# Substitutions in an antibody Fv against GlbO

The target was the bacterial group 2 truncated hemoglobin GlbO: MAAPENFYEAVGGEQTFHRIVGRFYELVAKDEVLRPLYPDEDLGAAEERLRMFLVQYWGGPHTYSMQRGHPRLRMRHVPFRIGPTERDAWLRCMRIAVDEADLSDAHRAVLWDYLQMAANSLVNSPTS

The starting Fv, numbered sequentially along its heavy (H:) and light (L:) chains: VH: QVQLQESGPGLVKPSETLSLTCTVSGFSVDFTFLHWVRQAPGKGLEWLGVILGDIFVNYNTPFTSRLTISVDTSKNQFSLKLSSVTAADTAVYYCARLPHPFGNHWGQGTLVTVSS VL: EIVLTQSPDFQSVTPKEKVTITCRASQSVENFLHWYQQKPDQSPKLLIKHASTLLSGIPSRFSGSGSGTDFTLTINSLEAEDAATYYCQQTAIGPYTFGQGTKLEIK

Predicted structure:
């Protein structure tokens, strides 16, 4: 059995990531822990940016890099304080979004492993 | 194929800045969490920090005042600068992609000796 | 910072015997605890992720268990090629940390 060379295409391409990220931000909009971390009243820009990032990371169109074709992407300021509470809220919302996306068990496991690693890498406020 | 390779001077004088580059092939430095880890001779592994493109960087606490990790997207490289070095900074320095859904990849490591 | 304390620091072991290495975290790391093997003059190699998940290509004689603060790496029938230094690593909370290492030698 040959595995797909491109994870993006294997899971359903743009439509799948649109669904996952869209659902995630619906949940963020109502989450008491996560919503304050986003300064804008409209989460649309944040949603579009995350979707383009994940699409390119997993082998889809290079839209994110093409928009970064400016001299360089502006460094987003490091989130103010991201501790385990914020990570857990982020993973809770993302778990729901991923589980609703109708992925195979194998694809869900690969995507979830990445998302857990990413969330844990962003924690910068443990006990200090 | 995924490869990471460290490069830089093997000898650095005390009080100077240690500067290393990791050259990456098989993936873009922009979209992966990239780490520096070091190992003093005969000692264990010490995590130095992680970077994700130009979005996020996090340093191990003892190094926050001396360490800079940065990315050069045009060369597909990321780098480490450690200022004000002492003999205690003598170590093998590894660059690495950790952890990753499709496996972990480490560079070969490069020994940097801090000596007058 | 989360401190990981391994035990023992060193062990000389007869082939075919069972080896147990422990890692204790100063606070809970849930299951975000990983085990590496490092042979002389080589980069570390990931054996087990998330406390108990064996990586593809790693011999089944290796296993991991534990959660929270207490973790164990087991080699059920030691082979000569398993002589190496073993490290635990946590990735639950930055800064990431490694245990001090456990060196295994063959008698």
């Amino acid at each position: 059995m040959a595995a797909p060379e491109n994870f993006y295409e294997a899971v359903g391409g743009e439509q799948t990531f649109h669904r996952i990220v869209g659902r995630f931000y619906e949940l963020v909009a109502k989450d008491e822990v996560l919503r304050p971390l986003y300064p804008d009243e409209d989460l649309g820009a944040a949603e579009e940016r995350l979707r383009m990032f994940l699409v390119q990371y997993w082998g889809g169109p290079h839209t994110y890099s093409m928009q970064r074709g400016h001299p360089r992407l502006r460094m987003r300021h490091v989130p103010f304080r991201i501790g385990p509470t914020e990570r857990d809220a982020w993973l809770r919302c993302m778990r729901i979004a991923v589980d609703e996306a109708d992925l195979s068990d194998a694809h869900r496991a690969v995507l979830w492993d990445y998302l857990q690693m990413a969330a844990n890498s962003l924690v910068n406020s443990p006990t200090s | 194929q995924v490869q990471l390779q460290e490069s830089g001077p093997g000898l650095v004088k005390p009080s100077e800045t240690l500067s290393l580059t990791c050259t990456v092939s098989g993936f873009s430095v922009d979209f992966t969490f990239l780490h520096w880890v070091r190992q003093a001779p005969g000692k264990g592994l010490e995590w130095l920090g992680v970077i994700l493109g130009d979005i996020f960087v996090n340093y191990n606490t003892p190094f926050t005042s001396r360490l800079t990790i940065s990315v050069d997207t045009s060369k597909n490289q990321f780098s480490l600068k450690l200022s004000s070095v002492t003999a205690a900074d003598t170590a093998v320095y590894y660059c690495a992609r950790l952890p990753h859904p499709f496996g972990n990849h480490w560079g070969q490591g490069t020994l940097v000796t801090v000596s007058s | 910072e989360i401190v990981l304390t391994q035990s023992p620091d060193f062990q000389s072991v007869t082939p075919k015997e069972k080896v147990t290495i422990t890692c204790r975290a100063s606070q809970s790391v849930e299951n975000f605890l990983h085990w590496y093997q490092q042979k002389p003059d080589q980069s570390p190699k990931l054996l087990i992720k998330h406390a108990s998940t064996l990586l593809s290509g790693i011999p089944s004689r290796f296993s991991g268990s534990g959660s929270g603060t207490d973790f164990t790496l087991t080699i059920n029938s030691l082979e000569a090629e398993d002589a190496a230094t073993y490290y635990c690593q946590q990735t639950a909370i930055g800064p990431y940390t490694f245990g001090q290492g456990t060196k295994l030698e063959i008698k």

All structures and effects on binding described here were computed, not measured.

## H:H100L

The predicted effect of H:H100L on GlbO binding was unfavorable. In the starting design, the first reference, H:His100 of CDR-H3 only grazed target Tyr57, yet the leucine mutant could not be placed reliably on GlbO. So faint a contact did not explain the loss. Histidine was kept.

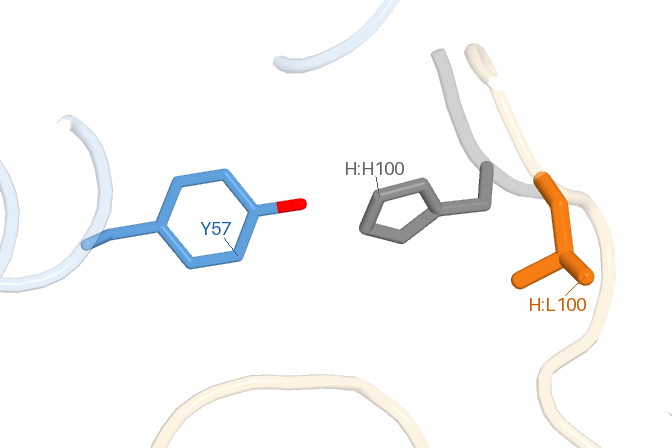
H:H100L beside target Tyr57, with the old side chain gray, the new one orange and the target blue. Dashes in these pictures mark polar contacts in a single prediction; a bond that most other predictions lack is treated as absent in the text.

## H:P101L and L:F32H

Together, the H:P101L and L:F32H substitutions reduced predicted affinity. H:Pro101 in CDR-H3 had rested against target Trp58 and Val110, and L:Phe32 in CDR-L1 against target Gln116 and Asn120. The mutant gave no dependable complex and was dropped. Losing proline's backbone constraint or taking a smaller, more polar ring could each have been responsible.

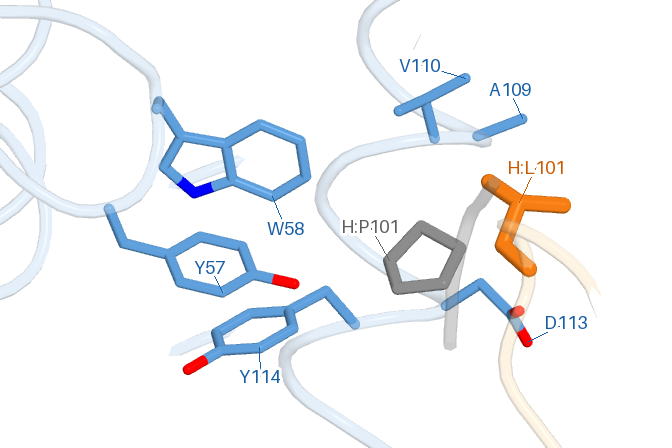
H:P101L among target residues including Trp58, Val110 and Asp113.

## H:L52W

When H:L52W was made, predicted binding went down. H:Leu52 in CDR-H2 had made a hydrophobic contact with target Phe53, whereas with tryptophan the binding mode was uncertain. The much larger indole may not have fitted a space that suited leucine, which stayed in the reference.

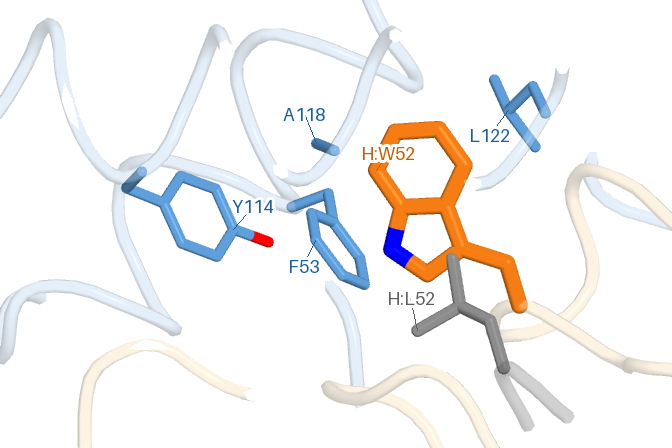
H:L52W with target Phe53, Tyr114, Ala118 and Leu122.

## H:F56Y and L:G94I

With the reference as the baseline, H:F56Y plus L:G94I kept predicted affinity about level. In CDR-H2, H:Phe56 had covered target Ser121 and Leu122, and tyrosine retained the Leu122 contact. In CDR-L3, L:Gly94 had only brushed target Val123, while isoleucine formed a backbone-to-backbone hydrogen bond with it.

Elsewhere, H:Phe33 gained target Leu122, H:Pro101 exchanged target Trp58 for Asp113, and L:Ala92 lost its backbone hydrogen bond to target Arg87. Gains and losses may have cancelled, and neither substitution was carried forward.

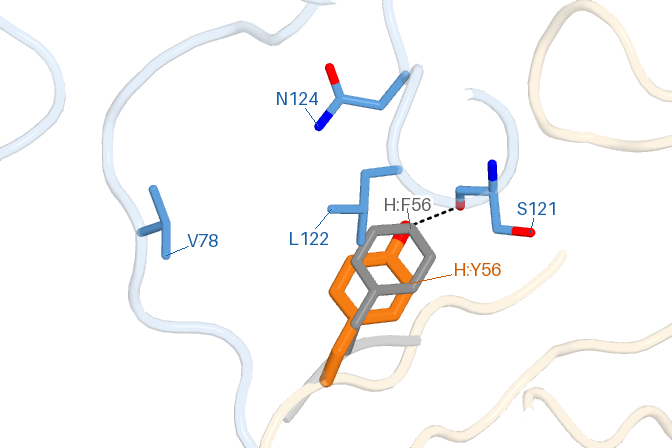
H:F56Y with target Val78, Ser121, Leu122 and Asn124.

## H:D54P

Introducing H:D54P left modelled affinity about the same. H:Asp54 in CDR-H2 had formed a salt bridge with target Arg68, whereas proline made only a glancing contact with target Leu73. L:Gly94 gained a main-chain hydrogen bond with target Ser125. The bridge therefore seemed dispensable, perhaps because H:Asp30 also paired with that arginine. The reference was unchanged.

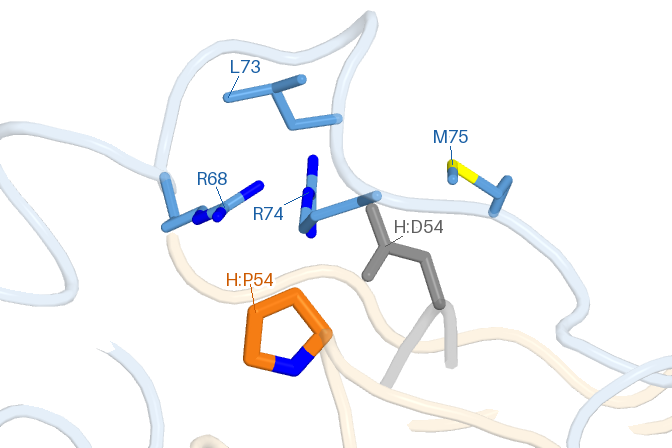
H:D54P with target Arg68, Leu73, Arg74 and Met75.

## H:I55D and L:I93V

The mutant carrying H:I55D and L:I93V was predicted to bind much as the reference did. H:Ile55 in CDR-H2 had lightly touched target Phe53, Tyr64, Met75 and Arg76, and aspartate skimmed only Met75. L:Ile93 in CDR-L3 had lain against target Pro84, Val123 and Pro126, while the shorter valine held no lasting contact. The contacts did not show why this lost packing cost so little. Neither substitution was kept.

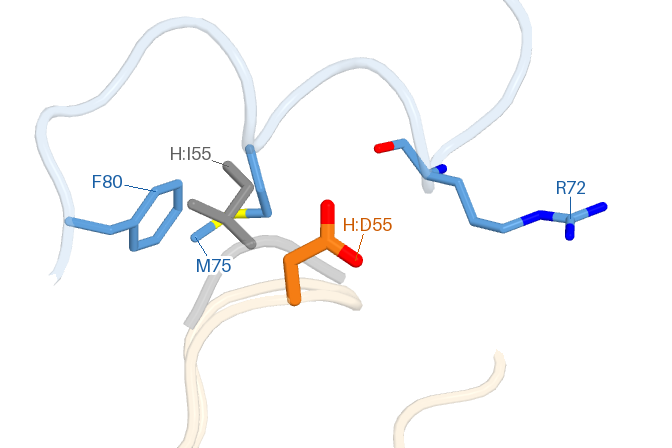
H:I55D with target Arg72, Met75 and Phe80, the old binder superimposed on the new pose.

## H:I55V

H:I55V had essentially no predicted effect on GlbO binding. Valine preserved isoleucine's faint contacts with target Tyr64 and Met75 but not those with Phe53 and Arg76, and H:Pro101 lost its packing against target Trp58. As in the aspartate mutant, this peripheral position appeared tolerant. Isoleucine remained.

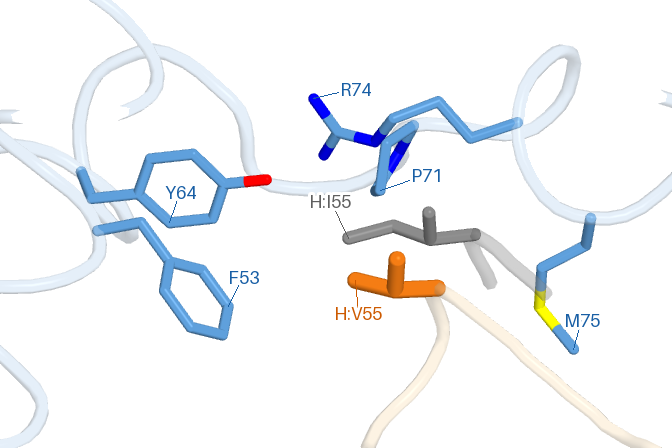
H:I55V near target residues including Phe53, Tyr64 and Met75.

## H:D30P and L:F32E

The H:D30P and L:F32E substitutions reduced computed affinity. They removed both the CDR-H1 carboxylate that paired with target Arg68 and the CDR-L1 ring that lay over target Gln116 and Asn120. No reliable pose emerged, and the pair was dropped. Both mutants with a more polar replacement for L:Phe32 had now fared worse, although neither isolated that change.

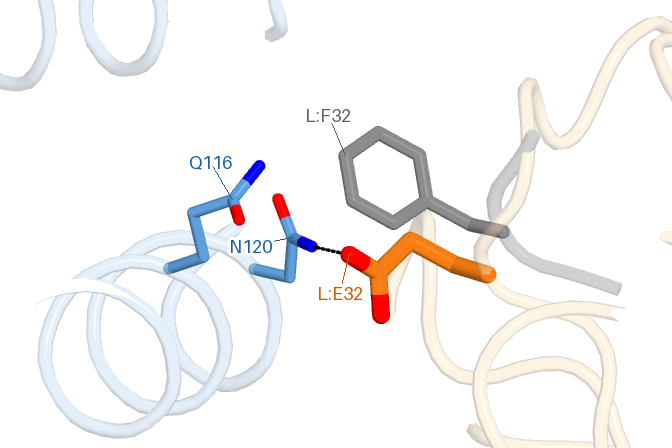
L:F32E with target Gln116 and Asn120.

## H:D54S and H:F102Y

When H:D54S and H:F102Y were made together, predicted binding fell. Serine could not reproduce the salt bridge from H:Asp54 to target Arg68, while H:Phe102 in CDR-H3 had held no persistent target contact. The mutant's placement was uncertain, and it was set aside. The earlier tolerance of H:D54P cast some suspicion on the added tyrosine hydroxyl, but serine need not behave like proline.

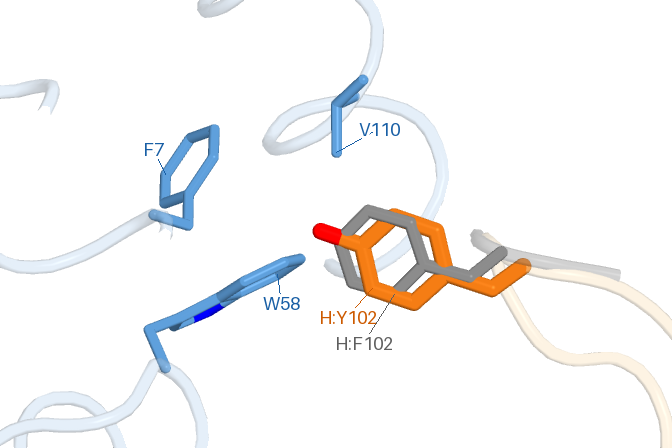
H:F102Y with target Phe7, Trp58 and Val110.

## H:D54A and H:H100I

Relative to the reference, H:D54A with H:H100I lowered predicted affinity. The original residues had supplied a salt bridge to target Arg68 and a marginal contact with target Tyr57, and the mutant yielded no trustworthy complex. The result echoed H:H100L, suggesting that aliphatic side chains were poor replacements for H:His100, though the alanine could have contributed. Both were discarded.

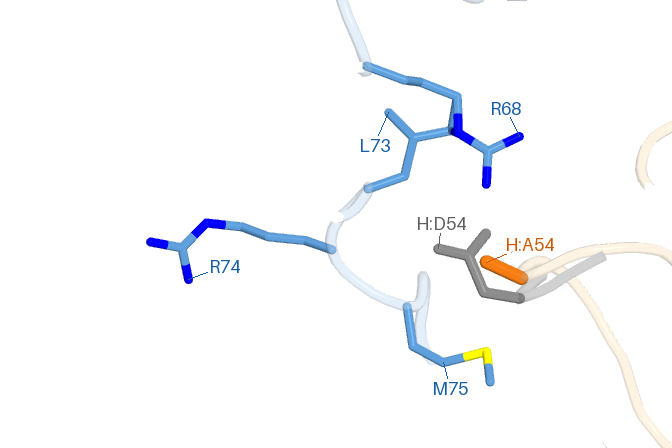
H:D54A with target Arg68, Leu73, Arg74 and Met75, the mutant superimposed on the earlier design's pose.

## H:F102L

Introducing H:F102L lowered modelled affinity. Although H:Phe102 had no stable contact with GlbO, leucine left the complex poorly defined, so direct contacts offered no explanation. The phenyl ring may have supported the shape of CDR-H3, which would also fit the mutant containing H:F102Y. Phenylalanine was retained.

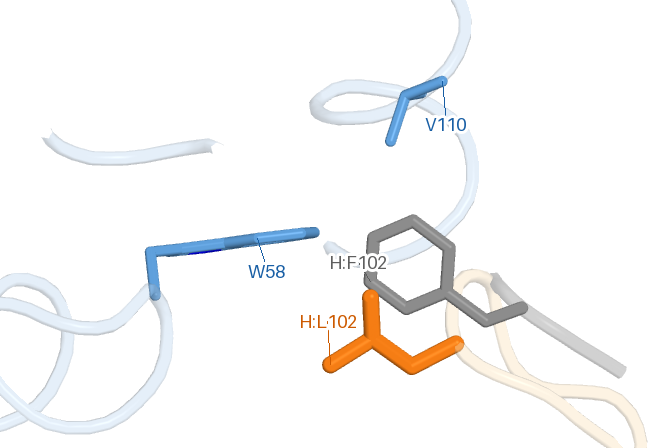
H:F102L with target Trp58 and Val110.

## H:P99V

H:P99V was predicted to make the Fv bind GlbO far better. H:Pro99 in CDR-H3 had pressed against target Met117, which valine only grazed, and H:Pro101 traded target Trp58 for Asp113. These small shifts did not account for so large a gain. Valine restored a backbone NH and removed the ring constraint, possibly letting the loop settle more comfortably. This mutant became the reference.

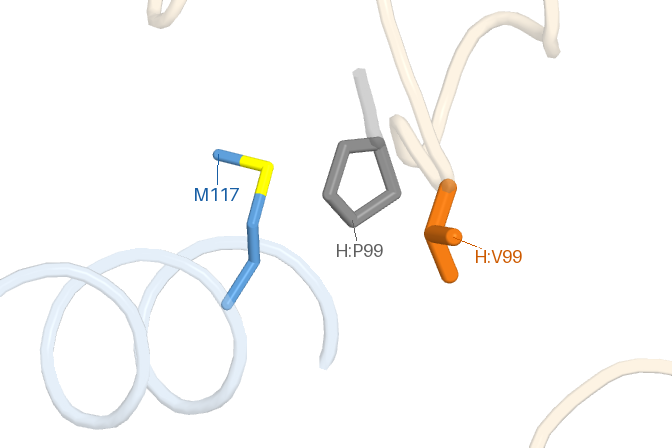
H:P99V beside target Met117.

## L:A92Y

The predicted effect of L:A92Y was favorable. Tyrosine kept the backbone hydrogen bond that this CDR-L3 alanine had made to target Arg87 and added packing against the same residue. An aromatic ring offers arginine a broad surface that a methyl group cannot, which plausibly explained the gain.

Nearby, L:Glu30 lost its salt bridge to target Arg87 but also escaped a like-charge approach to target Asp88, and L:Phe32 lost its packing with target Asn120. The tyrosine joined H:P99V in the reference.

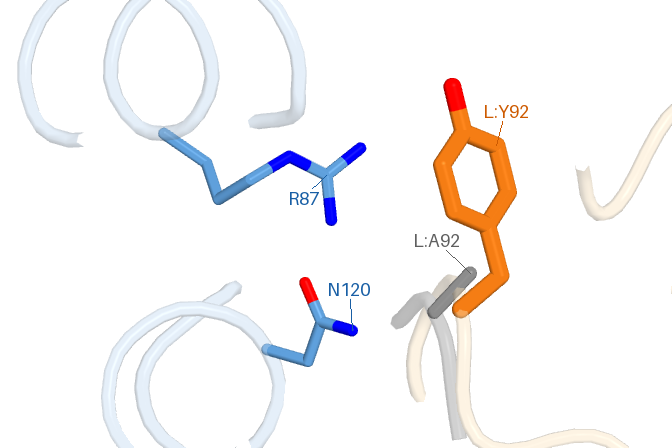
L:A92Y with target Arg87 and Asn120.

## H:F31I and H:T32N

The H:F31I and H:T32N substitutions enhanced predicted affinity. Both CDR-H1 positions kept their partners: H:Ile31 nestled against target Phe53, Gln56, Tyr57 and Tyr64 as phenylalanine had, and H:Asn32, like threonine, only brushed Tyr57.

Elsewhere, H:Asp54 regained its salt bridge to target Arg68, which had lapsed in the reference, and L:Phe32 recovered target Asn120. However, L:Glu30 again approached target Asp88, and H:His100 lost a contact with target Met117. A smaller hydrophobe may have seated better on the aromatic patch, but neither substitution was tested alone. Both were carried forward.

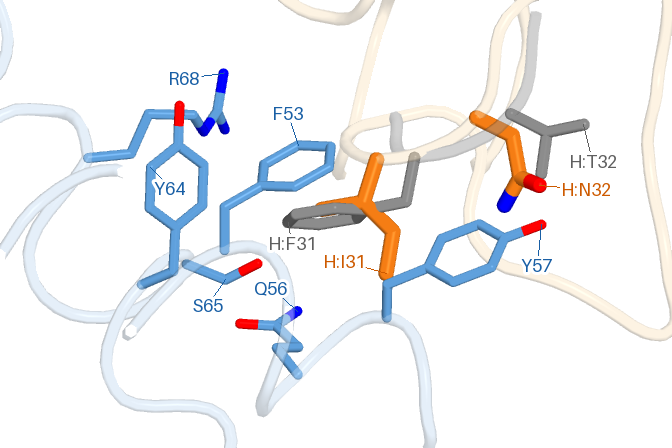
H:F31I and H:T32N with target residues including Phe53, Gln56, Tyr57 and Tyr64.

## H:N58S and L:T91V

When H:N58S and L:T91V were added, predicted binding went up. In CDR-H2, serine preserved asparagine's hydrogen bond to target Asn124. In CDR-L3, valine replaced threonine's hydroxyl with a methyl and kept the backbone hydrogen bond to target Asn120.

The contact changes lay mostly in CDR-H3. H:Val99 settled against target Tyr114 and Met117, and H:Pro101 returned from target Asp113 to Trp58. H:His100 lost a hydrogen bond to target Tyr57, and H:Phe33 a contact with target Met117. Better hydrophobic seating of the loop may have produced the gain, which could be credited only to the pair. Both entered the reference.

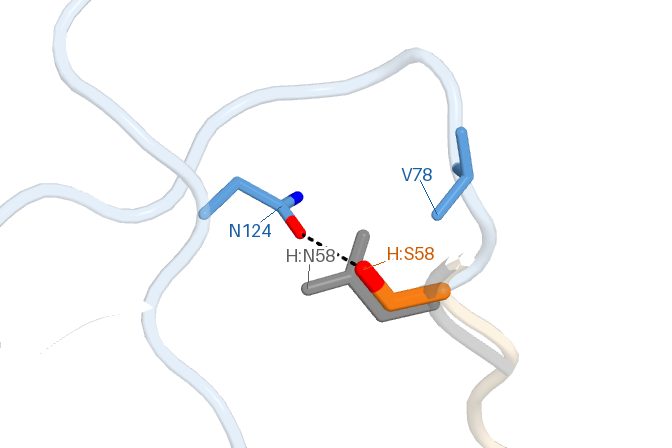
H:N58S with target Val78 and Asn124.

## H:S28D and H:P101L

Against that reference, H:S28D with H:P101L lowered predicted affinity. H:Ser28 in CDR-H1 had skimmed target Gln56 and Ser65, and aspartate formed a hydrogen bond to Gln56. H:Leu101 lay against target Trp58 and Val110, as proline had. H:Phe56 gained target Asn124 and L:Phe32 gained target Asn120, while H:Phe102 lost its packing with target Val110.

The contacts did not clearly explain the decline. Both mutants containing H:P101L fared worse, suggesting that proline helped shape the loop, although each carried a second substitution. The reference stood.

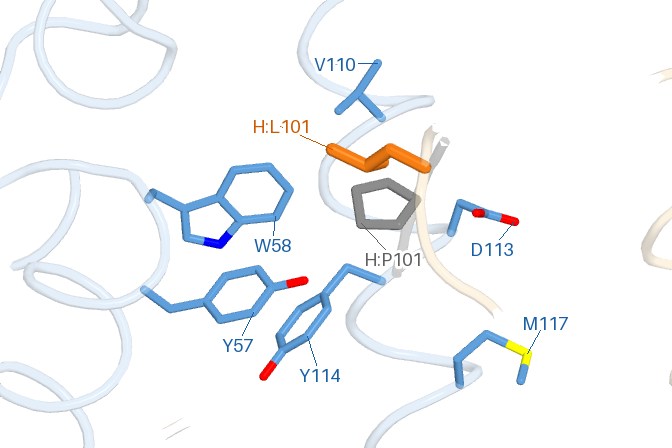
H:P101L with target residues including Trp58, Val110 and Tyr114.

## The combined design

The best design combined H:F31I, H:T32N, H:N58S, H:P99V, L:T91V and L:A92Y. It was predicted to bind far better than the start, and its interface was modelled with confidence.

Its sequence: VH: QVQLQESGPGLVKPSETLSLTCTVSGFSVDINFLHWVRQAPGKGLEWLGVILGDIFVSYNTPFTSRLTISVDTSKNQFSLKLSSVTAADTAVYYCARLVHPFGNHWGQGTLVTVSS VL: EIVLTQSPDFQSVTPKEKVTITCRASQSVENFLHWYQQKPDQSPKLLIKHASTLLSGIPSRFSGSGSGTDFTLTINSLEAEDAATYYCQQVYIGPYTFGQGTKLEIK

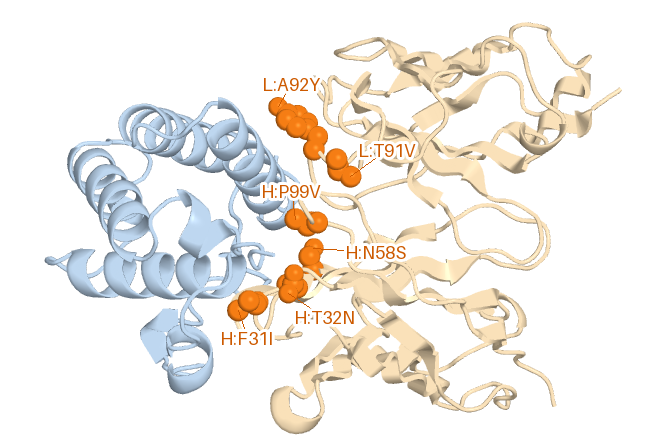
The whole final complex, with GlbO pale blue, the Fv pale orange and side chains that differ from the start as orange spheres.

## What the predictions favored

The predictions favored hydrophobic side chains against GlbO's helices. H:Ile31, H:Leu52 and H:Ile55 gathered around target Phe53, while H:Phe33 and H:Phe56 shared target Leu122. In CDR-H3, H:Val99 met target Tyr114 and Met117, H:Pro101 met Trp58 and Val110, and H:Phe102 also reached Val110. Proline's value seemed to depend on position: valine in place of H:Pro99 gave the largest gain, whereas H:Pro101 appeared worth keeping.

Around this core, the favored design placed aromatic L:Tyr92 against target Arg87, with both packing and hydrogen bonds, and L:Phe32 against target Gln116. Acidic H:Asp30 paired with target Arg68, L:Lys49 and L:His50 engaged target Asp113, and small, polar H:Ser58 bonded to target Asn124. L:Tyr96 and the backbones of L:Val91 and L:Gly94 made hydrogen bonds along the target stretch from Asn120 to Ser125.

The predictions argued against tryptophan for H:Leu52, aliphatic replacements for H:His100 and leucine for H:Phe102. On paired evidence only, they also disfavored polar replacements for L:Phe32. H:Asp54 and H:Ile55 accepted some substitutions without benefit, but in CDR-H3, sparse contact with GlbO did not mean that a residue could be changed freely.